The target is 3-dehydroquinate dehydratase from Enterobacteriaceae.

Target sequence: MTNAVTVKNITFQEGETLICVPLIGKTLDEILGNAHGLVDAGADIIEWRVDHFAQVREMAQVMAALAEIRGALKALPLLFTFRSKKEGGETELSDEAYFALNREAARSGLVDVIDIELFNDEAQIRALVDDAHAAGVKVIMSNHDFHKTPAQEDIIYRLRRMQDLGPICRRSR

Starting antibody Fv, numbered sequentially along each chain: VH: QVQLVQSGAEVKKPGASVKVSCKAFGYTYPRAYFHWVRQAPGQGLEWVGWIILSDGTTNYAQKFQGRVTMTRDTSISTAYMELSRLRSDDTAVYYCARTYHPGSGRHIWGQGTMVTVSS VL: DIQMTQSPSSVSASVGDRVTIACRASESVYVFLNWYQQRPGKAPQLLIYAAKKLESGVPSRFSGSGSGTDFTLTINSLQPEDFATYYCQQGFGSGITFGGGTKLEIK

The predicted pose of the binder on its target:
């Protein structure tokens, strides 16, 4: 069984193609409005791009929004993604805030998968992966360095890191 | 709709082991959490641990670490809890409960299995 | 483990009364706090999820409030069928824990 690889918000498993649809919005009302449209759209997994959320720096607000989003998405798998500004996202967080955000999301019991950006401190990545797995949450490792032209070796390294560090979020069999 | 049916009551002596089953009837999403919660006579609810049906990942309450083992058989949609080195204070009704997301609190409960530990 | 402290352990009240049950978590569980009702001889049944949200089919006389560490279940206009034990339960973190329970006795 081959681990899934995420490309352009689509997660691939061996023998299957999964439809991953981003969920964005600055306010909870916008996010929920967009979420309702996605429930009937045939997505296999919904990615909440939390970096678009205006209150992303307020942990209690993120957790409250997460509870509402989980309700709106019913049983659909949820990928929690903070895309850092250095990797093309909307908001910058300190390293401490980045890891705390992902840890609390994993601990919430409401997300199925978290996205961890590969080019961060390895000890902190491993600790976060351990916390996620202890909560039964799967991890996708990603790198979105669109500010430079990737070399072939960088692309191979990135894919190998994703395979080595974490399994896919879900088994459909 | 999904139903959880547990194995029948057990009577055990101190020092023995007991294995309780919880079979899911109906559709169960592959990444379901199966919790085990016990309740001694006249006492409150006590979480024992959970297992994820699809991949067998477990998390045990610290009190039971080393004495509990949770397993599953996906071919028959069944989760198991085995408790070893039984003591009289392990006498309780053992419930299984299934949820898709633990933080949501929307569990479907089995009927409970009475386990009595006495000499 | 996150510890849940529930009070009172029991309460005796009359039909029509308003009853309040408190639950305190040893660390923030944000809004991830649920309330269950358990009738004698039955499995627990969910009343309130996400601290404040009423489960389908639960009478509107039940309500929940709070976030973080302090939570309250309120039963307005108590009815005879509300005789039961009530438990809070946190779902934050890798495991779950229950409060000690509150036995509600109806005079």
């Amino acid at each position: 069984m081959t681990n899934a690889v995420t490309v352009k918000n689509i997660t691939f498993q061996e023998g299957e193609t999964l439809i991953c649809v981003p969920l964005i919005g600055k306010t909870l009302d916008e996010i929920l409005g967009n979420a309702h449209g996605l429930v009937d759209a045939g997505a296999d997994i919904i990615e909440w791009r939390v970096d678009h959320f205006a209150q992303v720096r307020e942990m209690a607000q993120v957790m409250a929004a997460l509870a509402e989003i989980r309700g709106a998405l019913k049983a659909l798998p949820l990928l929690f993604t903070f895309r850092s500004k250095k990797e093309g996202g909307e908001t910058e967080l300190s390293d401490e805030a980045y890891f705390a955000l992902n840890r609390e999301a994993a601990r919430s019991g409401l997300v199925d998968v978290i996205d961890i950006e590969l080019f961060n401190d390895e000890a902190q990545i491993r600790a976060l992966v351990d916390d996620a797995h202890a909560a039964g949450v799967k991890v996708i490792m990603s790198n979105h360095d669109f500010h430079k032209t990737p070399a072939q070796e960088d692309i191979i390294y990135r894919l190998r890191r994703m395979q080595d560090l974490g399994p896919i979020c879900r088994r459909s069999r | 709709q999904v139903q959880l049916v547990q194995s029948g009551a057990e009577v055990k002596k101190p020092g023995a082991s007991v294995k309780v089953s919880c079979k899911a009837f109906g559709y169960t999403y592959p990444r379901a959490y199966f919790h085990w919660v016990r309740q001694a006579p006249g006492q409150g609810l006590e979480w024992v641990g959970w297992i994820i049906l699809s991949d067998g990942t477990t998390n045990y309450a610290q009190k039971f670490q080393g004495r509990v083992t949770m397993t599953r058989d996906t071919s028959i949609s069944t989760a198991y809890m085995e408790l070893s080195r039984l003591r009289s204070d392990d006498t309780a009704v053992y419930y299984c409960a299934r949820t898709y997301h633990p933080g949501s609190g929307r569990h479907i409960w089995g009927q409970g299995t009475m386990v009595t530990v006495s000499s | 483990d996150i510890q849940m402290t529930q009070s009172p352990s029991s309460v005796s009240a009359s039909v029509g009364d308003r009853v309040t049950i408190a639950c305190r978590a040893s660390e923030s569980v944000y809004v991830f706090l649920n309330w269950y009702q358990q009738r004698p001889g039955k499995a627990p049944q969910l009343l309130i999820y996400a601290a404040k949200k009423l489960e389908s089919g639960v009478p509107s006389r039940f309500s929940g409030s709070g976030s973080g560490t302090d939570f309250t279940l309120t039963i307005n206009s108590l009815q005879p069928e509300d005789f039961a034990t009530y438990y809070c339960q946190q779902g934050f973190g890798s495991g779950i824990t229950f409060g000690g329970g509150t036995k509600l006795e109806i005079k």

All structures and effects on binding are computational judgments from a model of the interface, and none is measured.

## Mutant 1: VH S104I

VH S104I gives a large predicted loss of binding relative to the starting design. The original serine, in CDR-H3, only grazes target L110, and with isoleucine the antibody can no longer be placed reliably. A hydrophobic side chain might seem to suit a neighboring leucine, but the result suggests little room for a larger, branched residue.

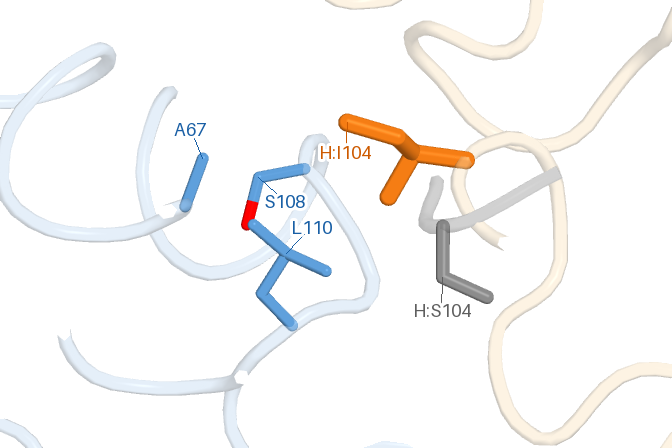
VH S104I near target A67, S108 and L110, with the old side chain in gray, the new one in orange and target residues in blue. These views use one predicted model apiece and draw its polar contacts as dashes; a bond that most other predictions lack is treated as absent in the text.

## Mutant 2: VH W50N

The VH W50N mutant is expected to be a weaker binder. The CDR-H2 tryptophan rests against target A135, whereas asparagine makes no lasting contact. The antibody shifts, bringing VL V31 against target A64 and VL F32 against target A67. Meanwhile VH Y33 loses its hydrogen bonds to the backbone of target A135 and G136, and VH I52 leaves G136. The broad indole ring probably helps seat VH on this stretch.

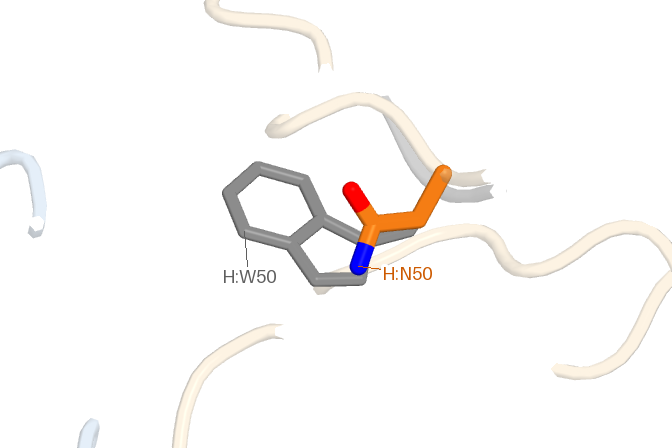
VH W50N, with the old binder laid onto the new pose and no target residue close enough to draw.

## Mutant 3: VH S104T

Predicted binding is reduced by VH S104T. Threonine, like serine, only brushes target L110. VH H101 gains packing against target G109, but the backbone hydrogen bond between VH G103 and that glycine is lost, as is the bond from VH Y33 to target G136. Threonine and isoleucine both branch at the beta carbon, which may disturb CDR-H3, with the smaller threonine costing less.

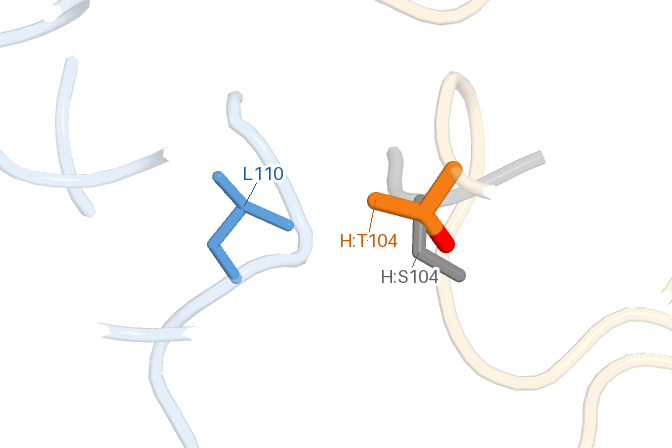
VH S104T beside target L110.

## Mutant 4: VH P102T and VL V31L/G93Q

Combining VH P102T with VL V31L/G93Q is predicted to be highly damaging. In the starting design, VH P102 in CDR-H3 lies against target G109, VL V31 in CDR-L1 skims target M63, A64 and A67, and VL G93 in CDR-L3 shares a backbone hydrogen bond with target R107. The mutant has no dependable modelled complex. Replacing proline and glycine could reshape the loops, but no single substitution can be blamed.

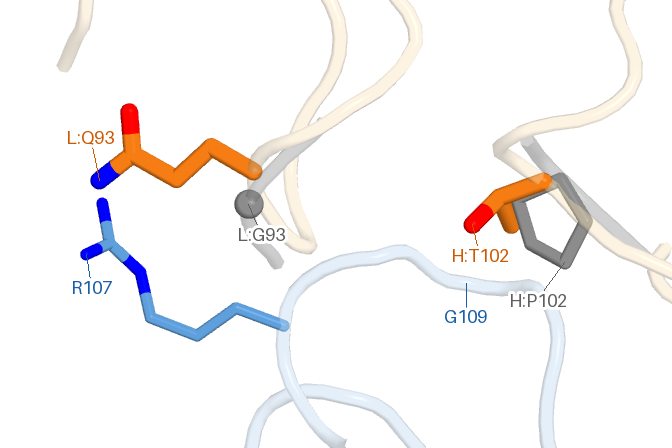
VH P102T and VL G93Q with target R107 and G109.

## Mutant 5: VL F92W

With VL F92W, predicted binding is much weaker. The CDR-L3 phenylalanine sits against target E104, R107 and S108, at the end of a helix. Tryptophan keeps the aromatic character, yet the antibody's position becomes uncertain, suggesting that the larger ring does not fit.

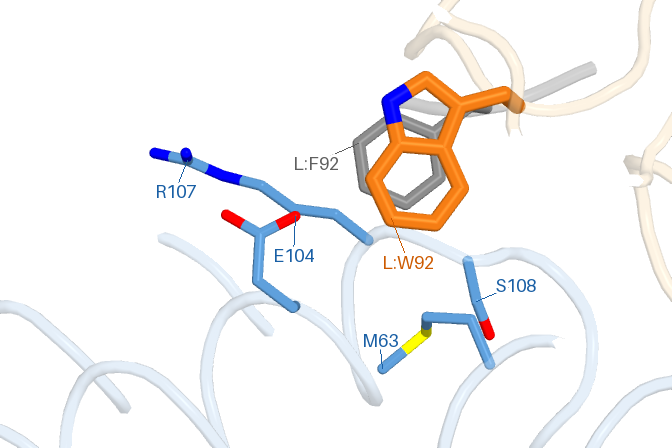
VL F92W among target M63, E104, R107 and S108.

## Mutant 6: VL Y30S

VL Y30S sharply reduces predicted binding. This CDR-L1 tyrosine covers target M59, A60 and M63 on one helix and hydrogen-bonds to target E104 on another. No reliable arrangement emerges with serine, which retains a hydroxyl but is probably too short to reach the glutamate or cover the nonpolar patch.

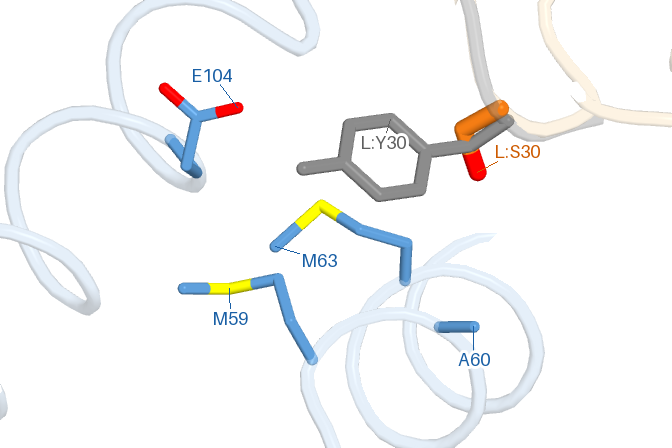
VL Y30S laid onto the earlier design's pose, with target M59, A60, M63 and E104.

## Mutant 7: VL V31G

A large predicted loss follows from VL V31G. Valine makes only glancing contact with target M63, A64 and A67, yet the glycine mutant cannot be positioned with confidence. Such light contacts do not explain the size of the effect. Glycine may loosen CDR-L1 between VL Y30 and VL F32, both of which press against the target.

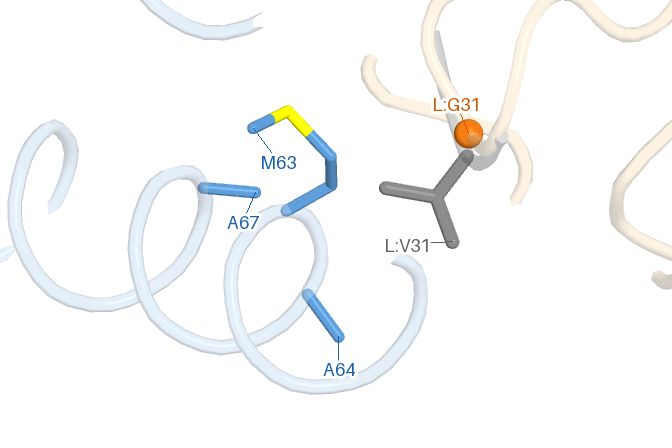
VL V31G laid onto the earlier design's pose, with target M63, A64 and A67.

## Mutant 8: VL F92A

The VL F92A mutant is expected to be a far weaker binder. Its placement is unresolved, and a methyl group is unlikely to replace the ring's packing against target E104, R107 and S108. Since tryptophan also fares badly, the site appears to favor the size and shape of phenylalanine.

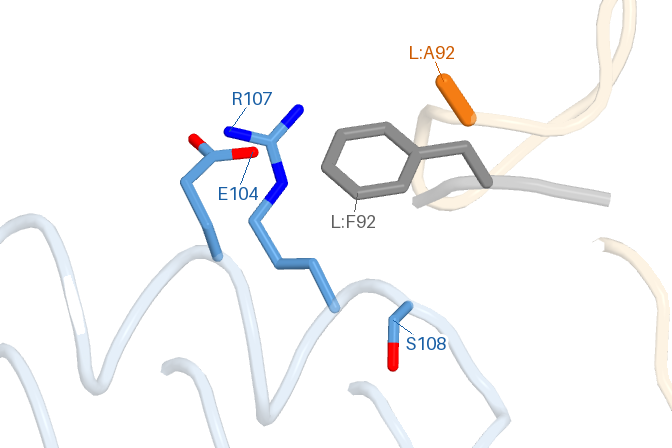
VL F92A with target E104, R107 and S108.

## Mutant 9: VL Y30P

VL Y30P is predicted to be severely damaging. As with serine, no convincing complex is obtained. Proline has neither the aromatic ring that covers target M59, A60 and M63 nor the hydroxyl that bonds to target E104. Loss of these interactions plausibly accounts for both results, and proline may also distort the loop.

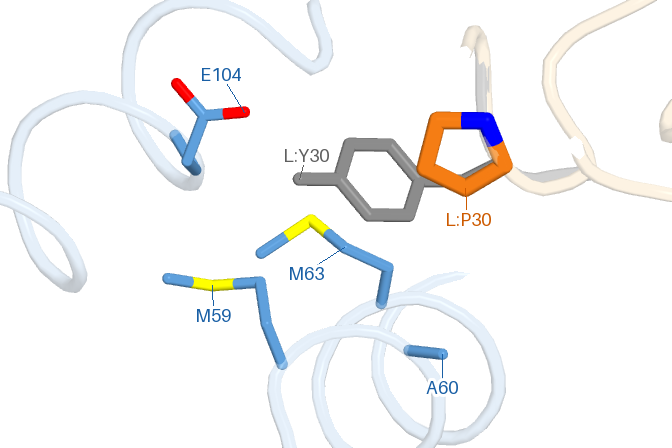
VL Y30P laid onto the earlier design's pose, with target M59, A60, M63 and E104.

## Mutant 10: VH H101Q/P102Q and VL Y30V

Predicted binding is greatly reduced by VH H101Q/P102Q together with VL Y30V. Beforehand, VH H101 in CDR-H3 hydrogen-bonds to target R70 and D112 and leans on R70 and L110, while VH P102 meets target G109. The mutant, which also lacks the CDR-L1 tyrosine, has no well-defined position. Losing that tyrosine could be enough, so the cost of the glutamines is unknown.

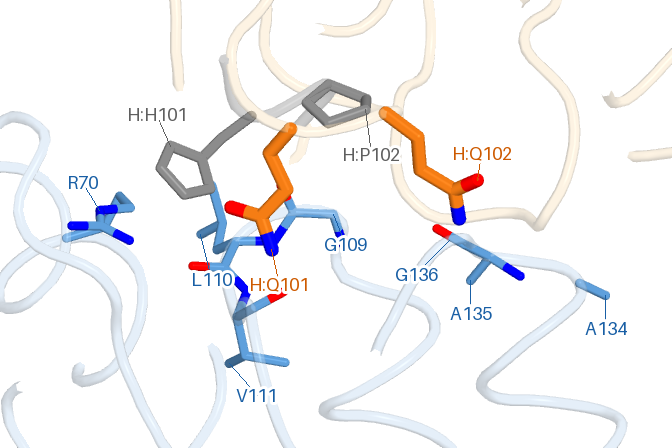
VH H101Q/P102Q laid onto the earlier design's pose, with target residues including R70, G109, L110 and A135.

## Mutant 11: VH L53P

VH L53P improves predicted binding over the starting design. Neither leucine nor proline at this CDR-H2 position makes a persistent target contact, but nearby VH W50 gains packing against target G136. The benefit is presumably indirect, perhaps because proline restricts the loop to a suitable shape. This mutant becomes the best design so far, and VH L53P is carried forward.

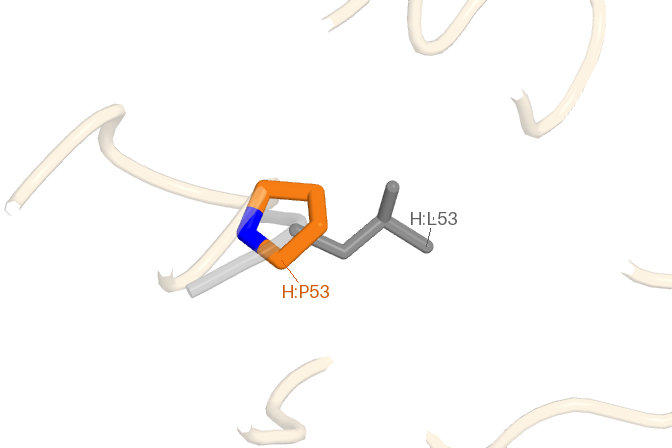
VH L53P, with no target residue close enough to draw.

## Mutant 12: VH D55S

Adding VH D55S to the best design so far causes a large predicted loss. The CDR-H2 aspartate forms a salt bridge with target K138, on a strand, and with serine the complex is no longer modelled reliably. A short, neutral side chain cannot offset the lysine's charge, which suggests that the ion pair is an important anchor.

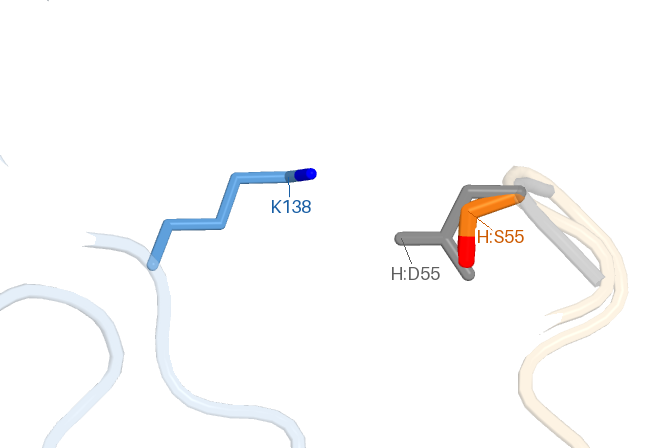
VH D55S laid onto the earlier design's pose, with target K138.

## Mutant 13: VH P30T/R106D and VL G93N

The combination of VH P30T/R106D and VL G93N is predicted to be advantageous. In CDR-H1, VH T30 settles against target K8, where proline had no stable contact. VH position 106, in CDR-H3, stays out of steady contact as either arginine or aspartate. VL N93 only grazes target R107, in place of the glycine's backbone hydrogen bond.

Elsewhere, VH H101 gains packing against target G109, while VH G103 loses its backbone bond to that residue. The packing of VH Y33 against target G136 and the salt bridge from VL E27 to target R107 also disappear. These mixed changes do not clearly explain the gain, and no substitution can be credited alone. All three join VH L53P in the best design so far.

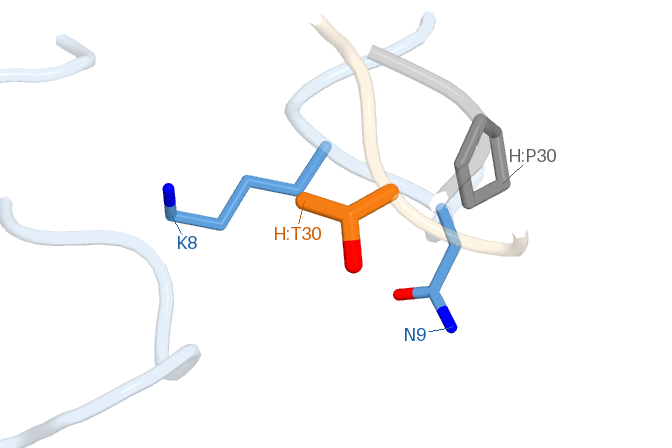
VH P30T with target K8 and N9.

## Mutant 14: VL V31I

With VL V31I, predicted binding is weaker than for the best design so far. Isoleucine touches target M63, A64 and A67 as lightly as valine does, and VH H101 loses its hydrogen bond to target R70. How the substitution affects the other chain is unclear. Taken with the glycine result, this suggests that valine is near the preferred size, and it is retained.

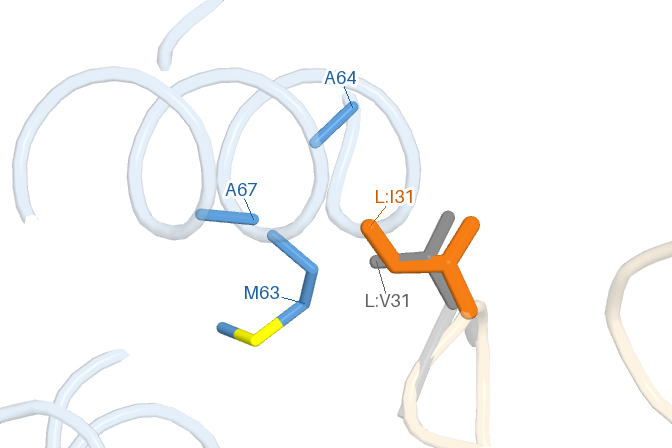
VL V31I beside target M63, A64 and A67.

## Mutant 15: VL G91S

VL G91S yields a predicted gain. The CDR-L3 glycine lightly contacts target S108, and serine extends this slight contact to target G109. VH G103 recovers its backbone hydrogen bond with G109, and VH H101 exchanges packing against G109 for packing against target D112. Serine may therefore act by helping to position CDR-H3. It is kept in the best design so far.

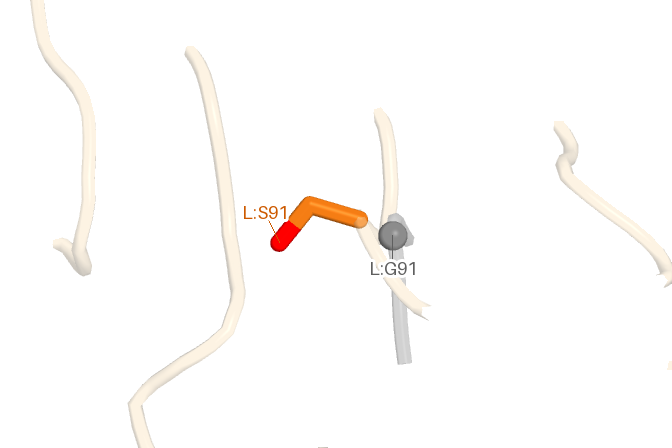
VL G91S, with no target residue near enough to be shown.

## Mutant 16: VL N93S

VL N93S is predicted to be tolerated, leaving binding essentially unchanged. In the best design so far, which now includes VL S91, VL N93 hydrogen-bonds to the backbone of target A106 and A135, rests against A135 and shares a backbone bond with target R107. Serine keeps only a faint contact with R107. VL S94 gains packing against target A134, while VH G103 loses its bond to target G109. The asparagine's contacts thus seem dispensable or compensated, and the substitution is not carried forward.

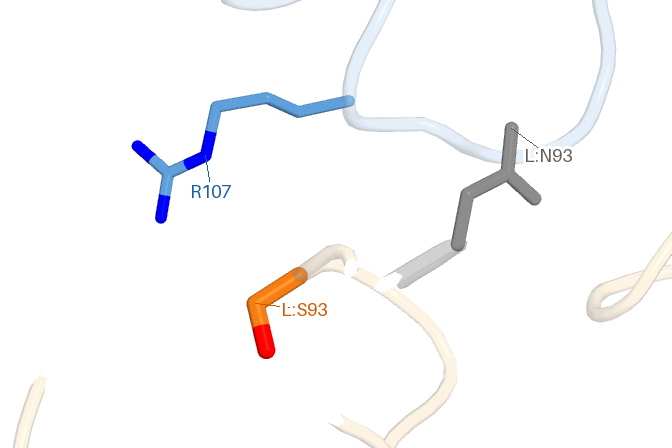
VL N93S near target R107, with the old binder laid onto the new pose.

## Final design and target preferences

The best design overall is mutant 15, carrying VH P30T/L53P/R106D and VL G91S/G93N. Its predicted binding is much stronger than that of the starting design, and its interface is modelled with confidence.

Final sequence: VH: QVQLVQSGAEVKKPGASVKVSCKAFGYTYTRAYFHWVRQAPGQGLEWVGWIIPSDGTTNYAQKFQGRVTMTRDTSISTAYMELSRLRSDDTAVYYCARTYHPGSGDHIWGQGTMVTVSS VL: DIQMTQSPSSVSASVGDRVTIACRASESVYVFLNWYQQRPGKAPQLLIYAAKKLESGVPSRFSGSGSGTDFTLTINSLQPEDFATYYCQQSFNSGITFGGGTKLEIK

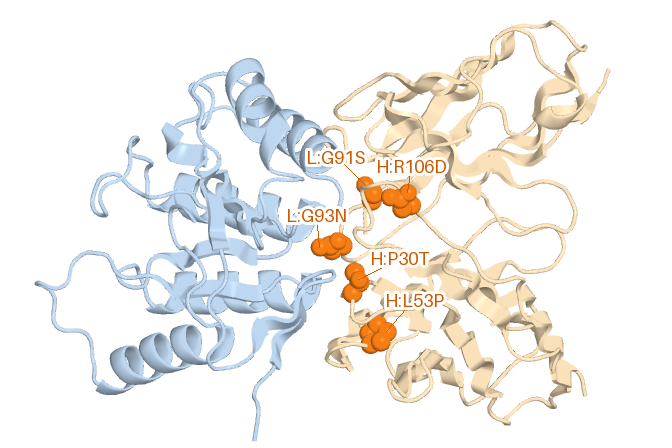
The whole final complex, with the target in pale blue, the binder in pale orange and side chains that differ from the start as orange spheres.

On VL, the predictions favor aromatic side chains against the target's helices. Tyrosine at VL 30 covers target M59, A60 and M63 and bonds to E104, while phenylalanine at VL 92 fits against target R107 and S108. VL F32, on target M63, S108 and L110, and VL K53, paired with target E68, complete this face, although neither is varied.

On VH, they favor tryptophan at 50 against target A134 and A135, and an acidic residue at 55 opposite target K138. VH H101, P102 and G103 engage target R70 and the loop from G109 to D112, while VH R31, Y33 and N59 bond to the target backbone from A134 to G136. These latter roles rest on modelled contacts, as none is tested singly.

The isolated predicted gains come from proline at VH 53 and serine at VL 91, which have little or no target contact and probably support the binding loops. VL 93 accepts either asparagine or serine. The predictions disfavor removing the aromatic rings at VL 30, VL 92 or VH 50, enlarging VL F92, neutralizing VH D55, replacing VL V31 with glycine or isoleucine, and placing a beta-branched residue at VH 104.